Scientist: The target is a Cyanovirin-N domain-containing protein from Penicillium: MNGTKDLRIQETPWGETILSGQCRYNNNEWDYTYSEMSLDGCLGDEHGNFIWGGHDFTRRARPGSIRFAYEQQTREPILRAELEGDFRGDFSGRDVNLKERIANRGGHLQL

The starting nanobody, numbered sequentially along its chain, is: QWQLVESGGGLVQAGGSLRLSCTASGFIFSISRVGWYRQTAGNEREWVAFISPDGVPKYADSVKGRFTISRDNAKNTVYLQMNSLKPEDTAVYYCAAFELTPDSANTYWGQGTPVTVSS

Modelled complex:
Amino acid sequence: MNGTKDLRIQETPWGETILSGQCRYNNNEWDYTYSEMSLDGCLGDEHGNFIWGGHDFTRRARPGSIRFAYEQQTREPILRAELEGDFRGDFSGRDVNLKERIANRGGHLQL
Amino acid sequence: QWQLVESGGGLVQAGGSLRLSCTASGFIFSISRVGWYRQTAGNEREWVAFISPDGVPKYADSVKGRFTISRDNAKNTVYLQMNSLKPEDTAVYYCAAFELTPDSANTYWGQGTPVTVSS
Repeated sequence: MNGTKDLRIQETPWGETILSGQCRYNNNEWDYTYSEMSLDGCLGDEHGNFIWGGHDFTRRARPGSIRFAYEQQTREPILRAELEGDFRGDFSGRDVNLKERIANRGGHLQL
Repeated sequence: QWQLVESGGGLVQAGGSLRLSCTASGFIFSISRVGWYRQTAGNEREWVAFISPDGVPKYADSVKGRFTISRDNAKNTVYLQMNSLKPEDTAVYYCAAFELTPDSANTYWGQGTPVTVSS
């Protein structure tokens, strides 16, 4: 994800996952600003799979299973969670690459 | 030190209304997500509603269309307007805040204000 560093996630008390990090707002290496966005505003759970354009995936995830990491080889920002499918208690591990839809736009994390 | 002070709870008949208030101090309210949980006797706390720093509300399905959350950053206050109350809304209502800065993530809880809805 171009012009970002130190991306991380935090869960709120209301079951919402917040992506935050430092976003470059021009071409200067010193010009970063802090930005955050709710991932539950753009990601959902459809049949136990991440879906862009959905919402509220966090409440469909096994508690404690939501993780963020940069992929070792590509350095891409990967969100992981165990998502509940169509049956109660049927959780499956899933990944989504946040670079697929999220970008730094002038110092702001957004779709 | 930080505080969250709830008010506006009480006894009301089914179909009635109450407005809860929660006033914050000692942390940065304007950047915080703020909202409400509730807890009935013998059950875990459940979330009710919260509102983002920029004023975008979210509601639990059980309260959508009946409850309205709002915030006044100038007064460091979050409100919960509860309409069309049902006996199952009876609970202790807790204000909560989540303050996220570059350096920290902090959760703050109020003491709770009881709401009783009689049939």

Colleague: The structures are predicted, and every binding outcome is inferred from them rather than measured.

Scientist: The first trial is F98N, in the binder's CDR3 loop, where phenylalanine rests against target T12 and P13. What happens?

Colleague: It ranks far worse than the start, with no reliable pose. Small, polar asparagine probably cannot supply the ring's nonpolar packing.

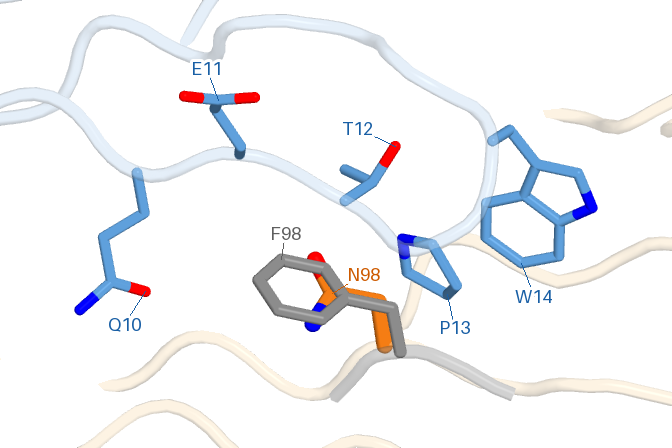
F98N beside target Q10 through W14, with the old side chain gray, the new one orange and target residues blue. Throughout, dashed lines are the polar contacts of just the one model drawn; the text goes by what most predictions agree on, which may be fewer bonds.

Scientist: And A97G, next door? That alanine only grazes target W14.

Colleague: By the model, it is far less likely to bind. No convincing complex forms, perhaps because glycine loosens the base of CDR3.

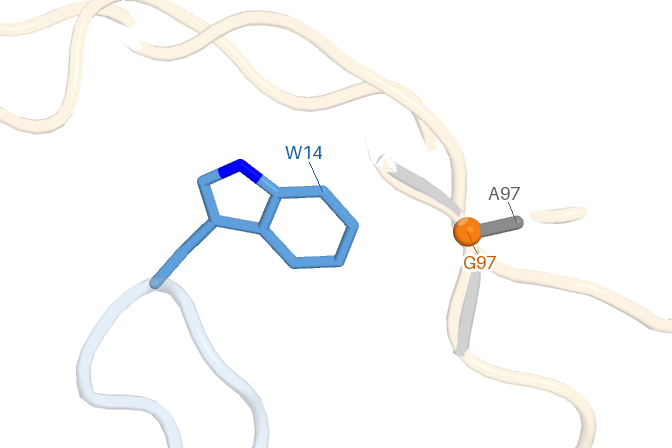
A97G laid onto the earlier pose, near target W14.

Scientist: What about A105G, where the CDR3 alanine lies against target Q10?

Colleague: That ranks far worse, and the binder's placement becomes uncertain. Losing the methyl group may cost both packing and loop rigidity.

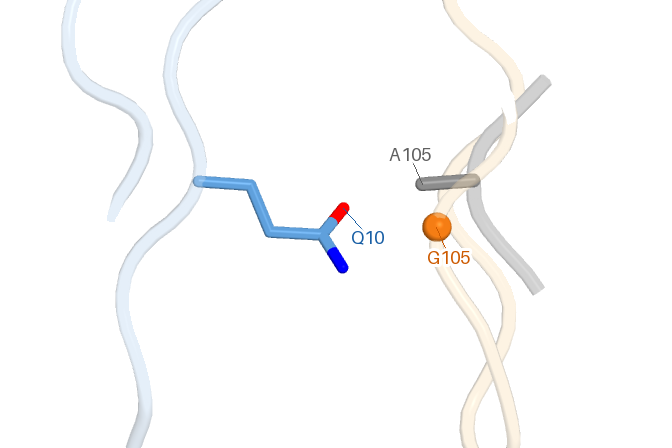
A105G beside target Q10.

Scientist: Next come R33Y, V56T and D103T together. In CDR1, R33 touches target W14 and I18 and forms salt bridges with E16 and E36. The other two lack steady contacts.

Colleague: This ranks better and becomes the parent for further replacements. Binder Y33 packs against target T12, W14 and I18, T103 brushes target R8, and T56 has no steady partner. Binder K58 gains a salt bridge to target E16, while binder Y37 loses its hydrogen bond to target W14's backbone. An aromatic ring may suit this partly nonpolar patch, but no replacement can be credited alone.

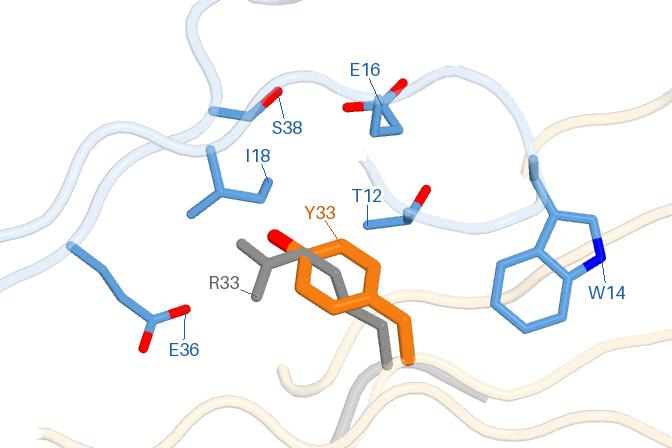
R33Y among target T12, W14, E16, I18, E36 and S38.

Scientist: In this parent, F98 contacts target Q10, T12 and P13. How does F98L fare?

Colleague: It is superior by the score and is carried forward. Leucine keeps target Q10 and T12 but gives up P13, as does binder Y37. Binder Y33 trades target T12 for packing and a hydrogen bond with E36, and the backbone of binder W36 hydrogen-bonds to target W14. A smaller, still hydrophobic side chain may let the surfaces settle differently.

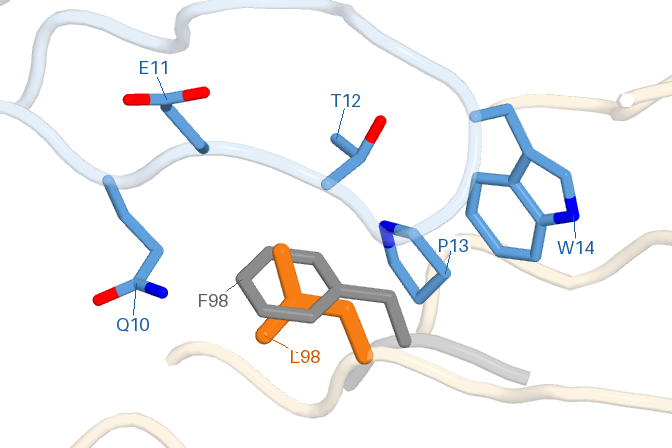
F98L beside target Q10 through W14.

Scientist: What does T103F do? The CDR3 threonine just brushes target R8.

Colleague: The ranking is about the same, so the parent stays. Phenylalanine also only skims R8, suggesting little packing is available here. Binder W36 loses its backbone hydrogen bond at no evident cost.

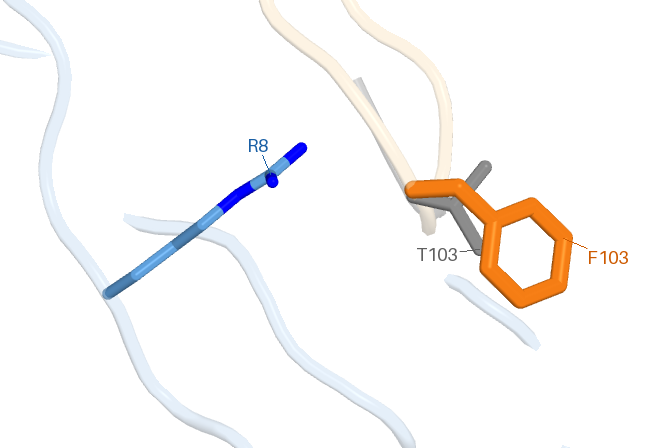
T103F near target R8.

Scientist: Consider G35M with F50V. G35 in CDR1 grazes target W14, while F50 in CDR2 lies against W14 and E16.

Colleague: The pair ranks far worse. Methionine reaches target P13 and W14, but valine keeps only W14. Binder Y33 loses target I18, and binder W47 loses target R59. Added bulk at 35 may displace the target while valine covers too little of it.

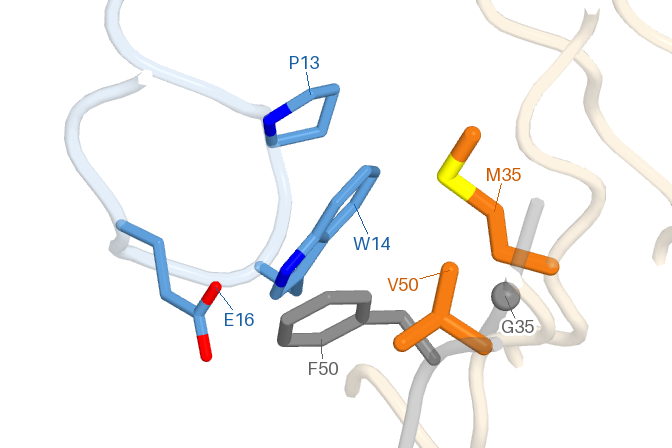
F50V and G35M around target P13, W14 and E16.

Scientist: And T101D with S104E? Both original CDR3 residues make backbone hydrogen bonds with target R8.

Colleague: Binding is far less likely, by the model. The pose changes, and neither new residue holds a steady contact. Acids might seem good partners for arginine, but two nearby negative charges may instead reshape the loop.

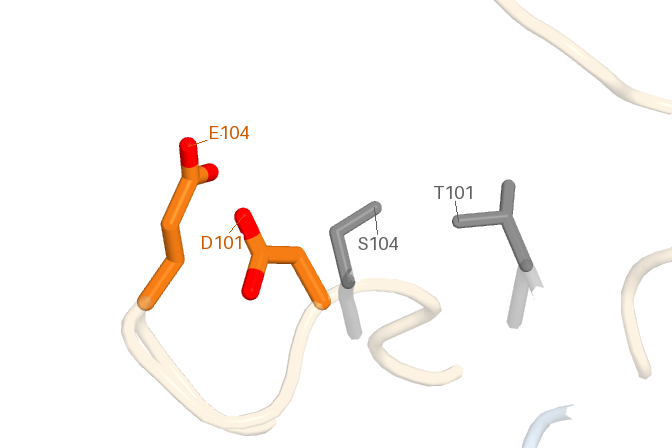
T101D and S104E, with the old binder laid onto the new pose and no target residue close enough to draw.

Scientist: Now Y33R, V34M and P57A. Y33 touches target W14 and I18 and hydrogen-bonds to E36. Binder V34 grazes W14, and P57 has no steady contact.

Colleague: This is far inferior by the score, with no dependable pose. Losing tyrosine may contribute, but the starting design docks with arginine there, so the other replacements or the changed surroundings probably matter too.

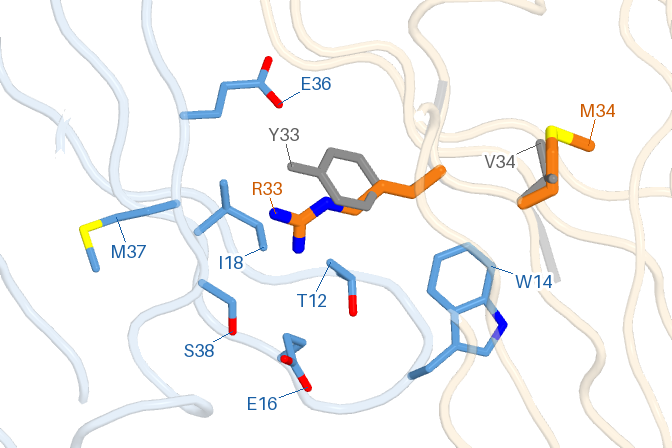
Y33R and V34M laid onto the earlier pose, near target W14, E16, I18 and E36.

Scientist: What about Y33T with V34A, changing those same contacts around target W14, I18 and E36?

Colleague: They rank far worse, and the model cannot place the binder confidently. Threonine probably lacks tyrosine's reach, and alanine may leave the nanobody's core underfilled.

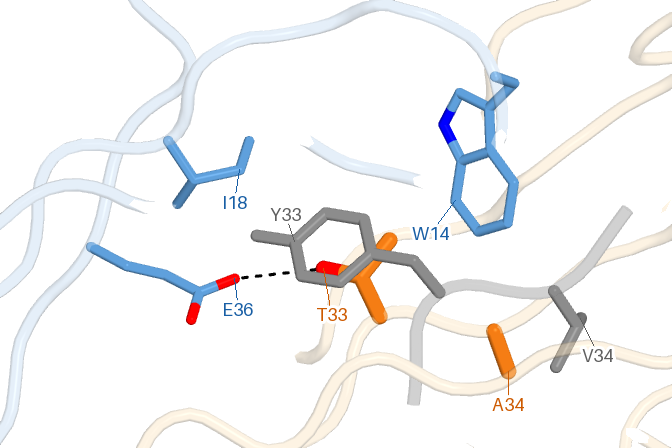
Y33T and V34A beside target W14, I18 and E36.

Scientist: How does F50W do alone, enlarging the ring that meets target W14 and E16?

Colleague: It ranks worse. Tryptophan keeps both partners, binder T107 gains packing with target P13, and binder W36 loses its backbone hydrogen bond. The contacts don't explain the decline well, since T103F loses that bond without penalty.

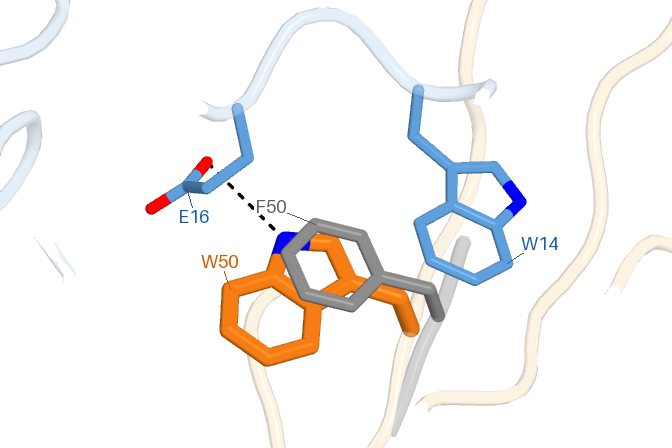
F50W against target W14 and E16.

Scientist: Take V34F with A96M. Binder V34 skims target W14, and A96, at the base of CDR3, sits against P13 and W14.

Colleague: By the score, that design is far inferior. It has no trustworthy pose. Either larger side chain could cause crowding, within the binder or where target P13 and W14 fit.

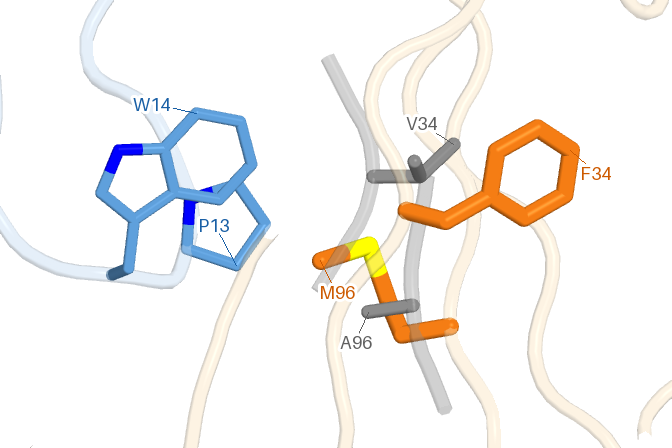
A96M and V34F near target P13 and W14.

Scientist: What of Y33K, T103E and S104K? Y33 meets target W14, I18 and E36, while T103 brushes target R8 and S104 makes a backbone hydrogen bond with it.

Colleague: The model finds this far less likely to bind and offers no reliable arrangement. Lysine at 33 may miss the ring's packing, and lysine at 104 could repel target R8, but their effects aren't separable.

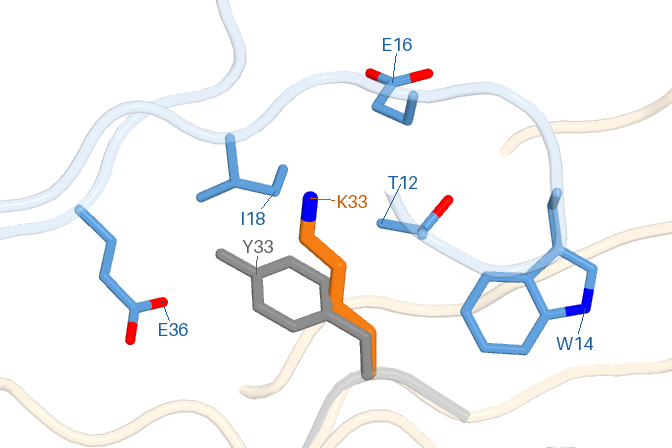
Y33K laid onto the earlier pose, among target T12, W14, E16, I18 and E36.

Scientist: And F50H with P102W? F50 contacts target W14 and E16, and P102 in CDR3 rests on target Y34.

Colleague: Together they rank far worse, leaving the pose unresolved. Histidine's polarity may weaken packing, while exchanging rigid proline for bulky tryptophan could distort the loop.

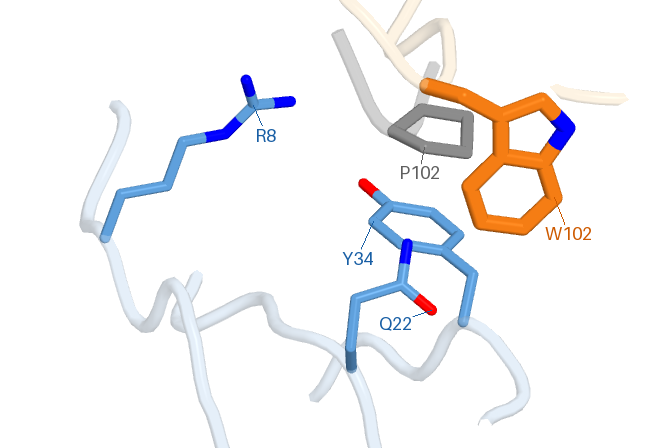
P102W laid onto the earlier pose, near target R8, Q22 and Y34.

Scientist: Suppose F50H comes with L98N instead, where leucine touches target Q10 and T12.

Colleague: The result is far inferior by the score, without a credible complex. Two hydrophobic contact residues become polar, and the earlier F98N trial suggests asparagine could be enough to cause trouble.

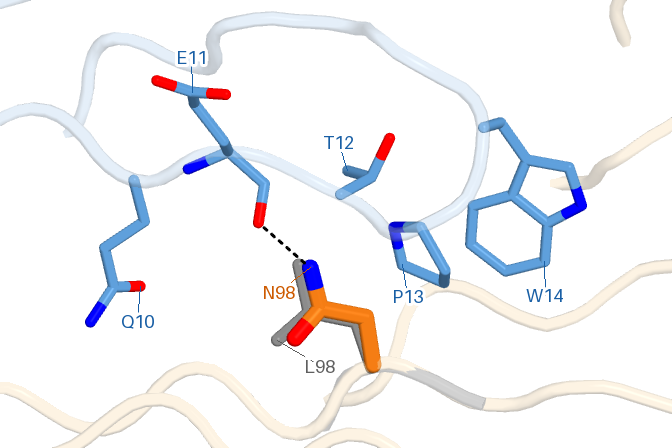
L98N beside target Q10 through W14.

Scientist: How about I28T with L98F? I28 in CDR1 has no steady contact, and L98 meets target Q10 and T12.

Colleague: That ranks far worse. T28 finds no steady partner. Binder F98 and Y37 regain target P13, but binder A96 loses it, and Y33 loses its packing with target E36. This largely reverses the F98L rearrangement, supporting leucine at 98, though I28T may add to the drop.

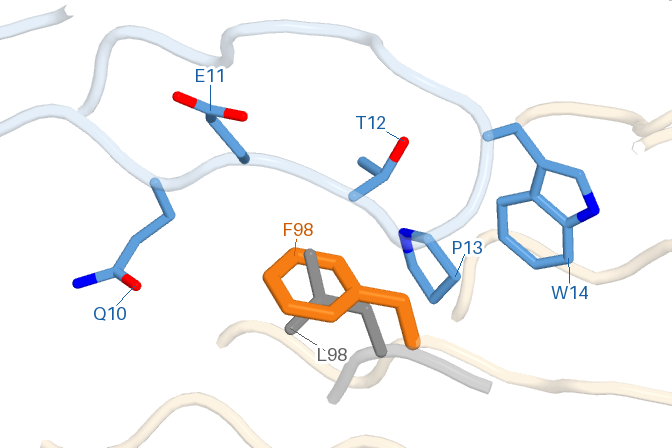
L98F beside target Q10 through W14.

Scientist: Then S52T with T107I? S52 in CDR2 lacks a steady contact, and T107 in CDR3 lightly touches target P13.

Colleague: By the model, this is more likely to bind, and it becomes the parent. T52 still has no steady partner, I107 grazes target Q10, E11 and P13, and binder P102 gains a backbone hydrogen bond to target R8. The loops may be better positioned, though neither replacement is isolated.

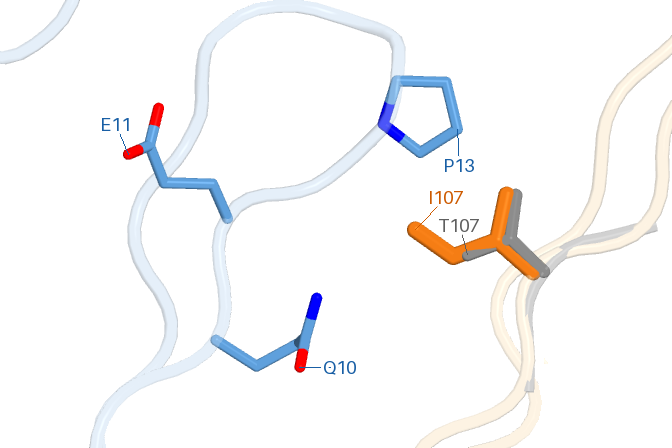
T107I near target Q10, E11 and P13.

Scientist: What happens with F50N and L100W? F50 lies against target W14 and E16, and L100 in CDR3 against target Q10, I18 and E36.

Colleague: They rank far worse than the new parent, and no clear pose emerges. Asparagine probably sacrifices aromatic packing, while tryptophan may be too large for leucine's place on the target's strands.

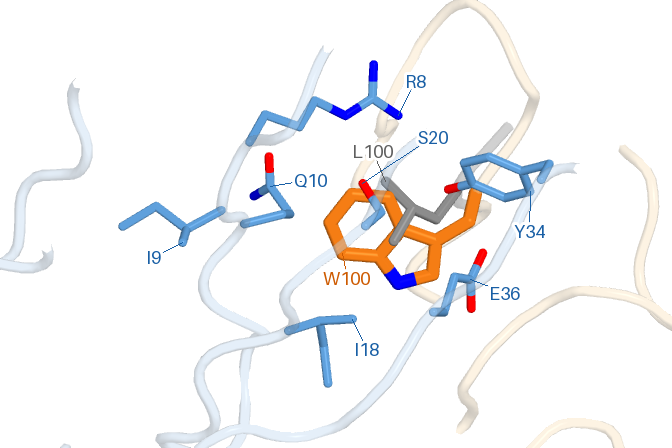
L100W laid onto the earlier pose, near target Q10, I18, S20, Y34 and E36.

Scientist: Which design is best overall?

Colleague: The one carrying R33Y, S52T, V56T, F98L, D103T and T107I. It ranks far better than the start and has a confidently predicted interface: QWQLVESGGGLVQAGGSLRLSCTASGFIFSISYVGWYRQTAGNEREWVAFITPDGTPKYADSVKGRFTISRDNAKNTVYLQMNSLKPEDTAVYYCAALELTPTSANIYWGQGTPVTVSS

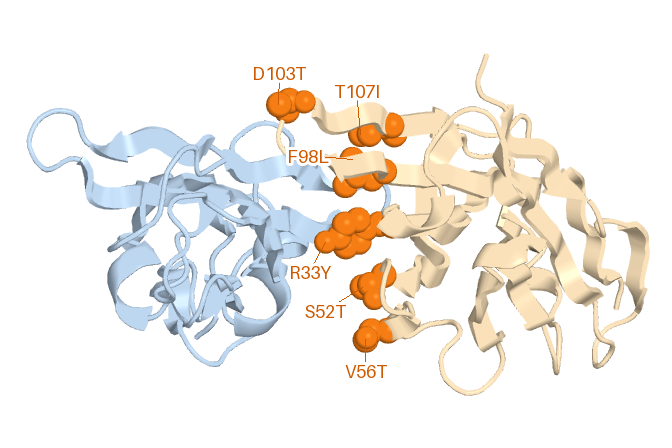
The final complex, with the target pale blue, the binder pale orange and side chains that differ from the start as orange spheres.

Scientist: So what does this target want from a binder?

Colleague: The predictions favor a hydrophobic cradle for the target's P13 and W14 loop, built from aromatic Y33, W47, F50 and W109 and small A96. Along the target's strands, they favor moderate nonpolar side chains: binder L98 and L100, with A105, cover target Q10, T12 and I18, while P102 rests on target Y34.

Polar contacts complete the site. Binder Y33 hydrogen-bonds to target E36, binder K58 pairs with target E16 and D56, and the CDR3 backbone at 101 and 102 holds target R8.

The predictions argue against glycine at binder positions 97 or 105, asparagine at 98 and tryptophan at 50. Less certainly, because those replacements come in groups, they disfavor extra bulk at 34, 35, 96, 100 or 102, small or polar residues at 50, charges at 101 and 104, and giving up tyrosine at 33.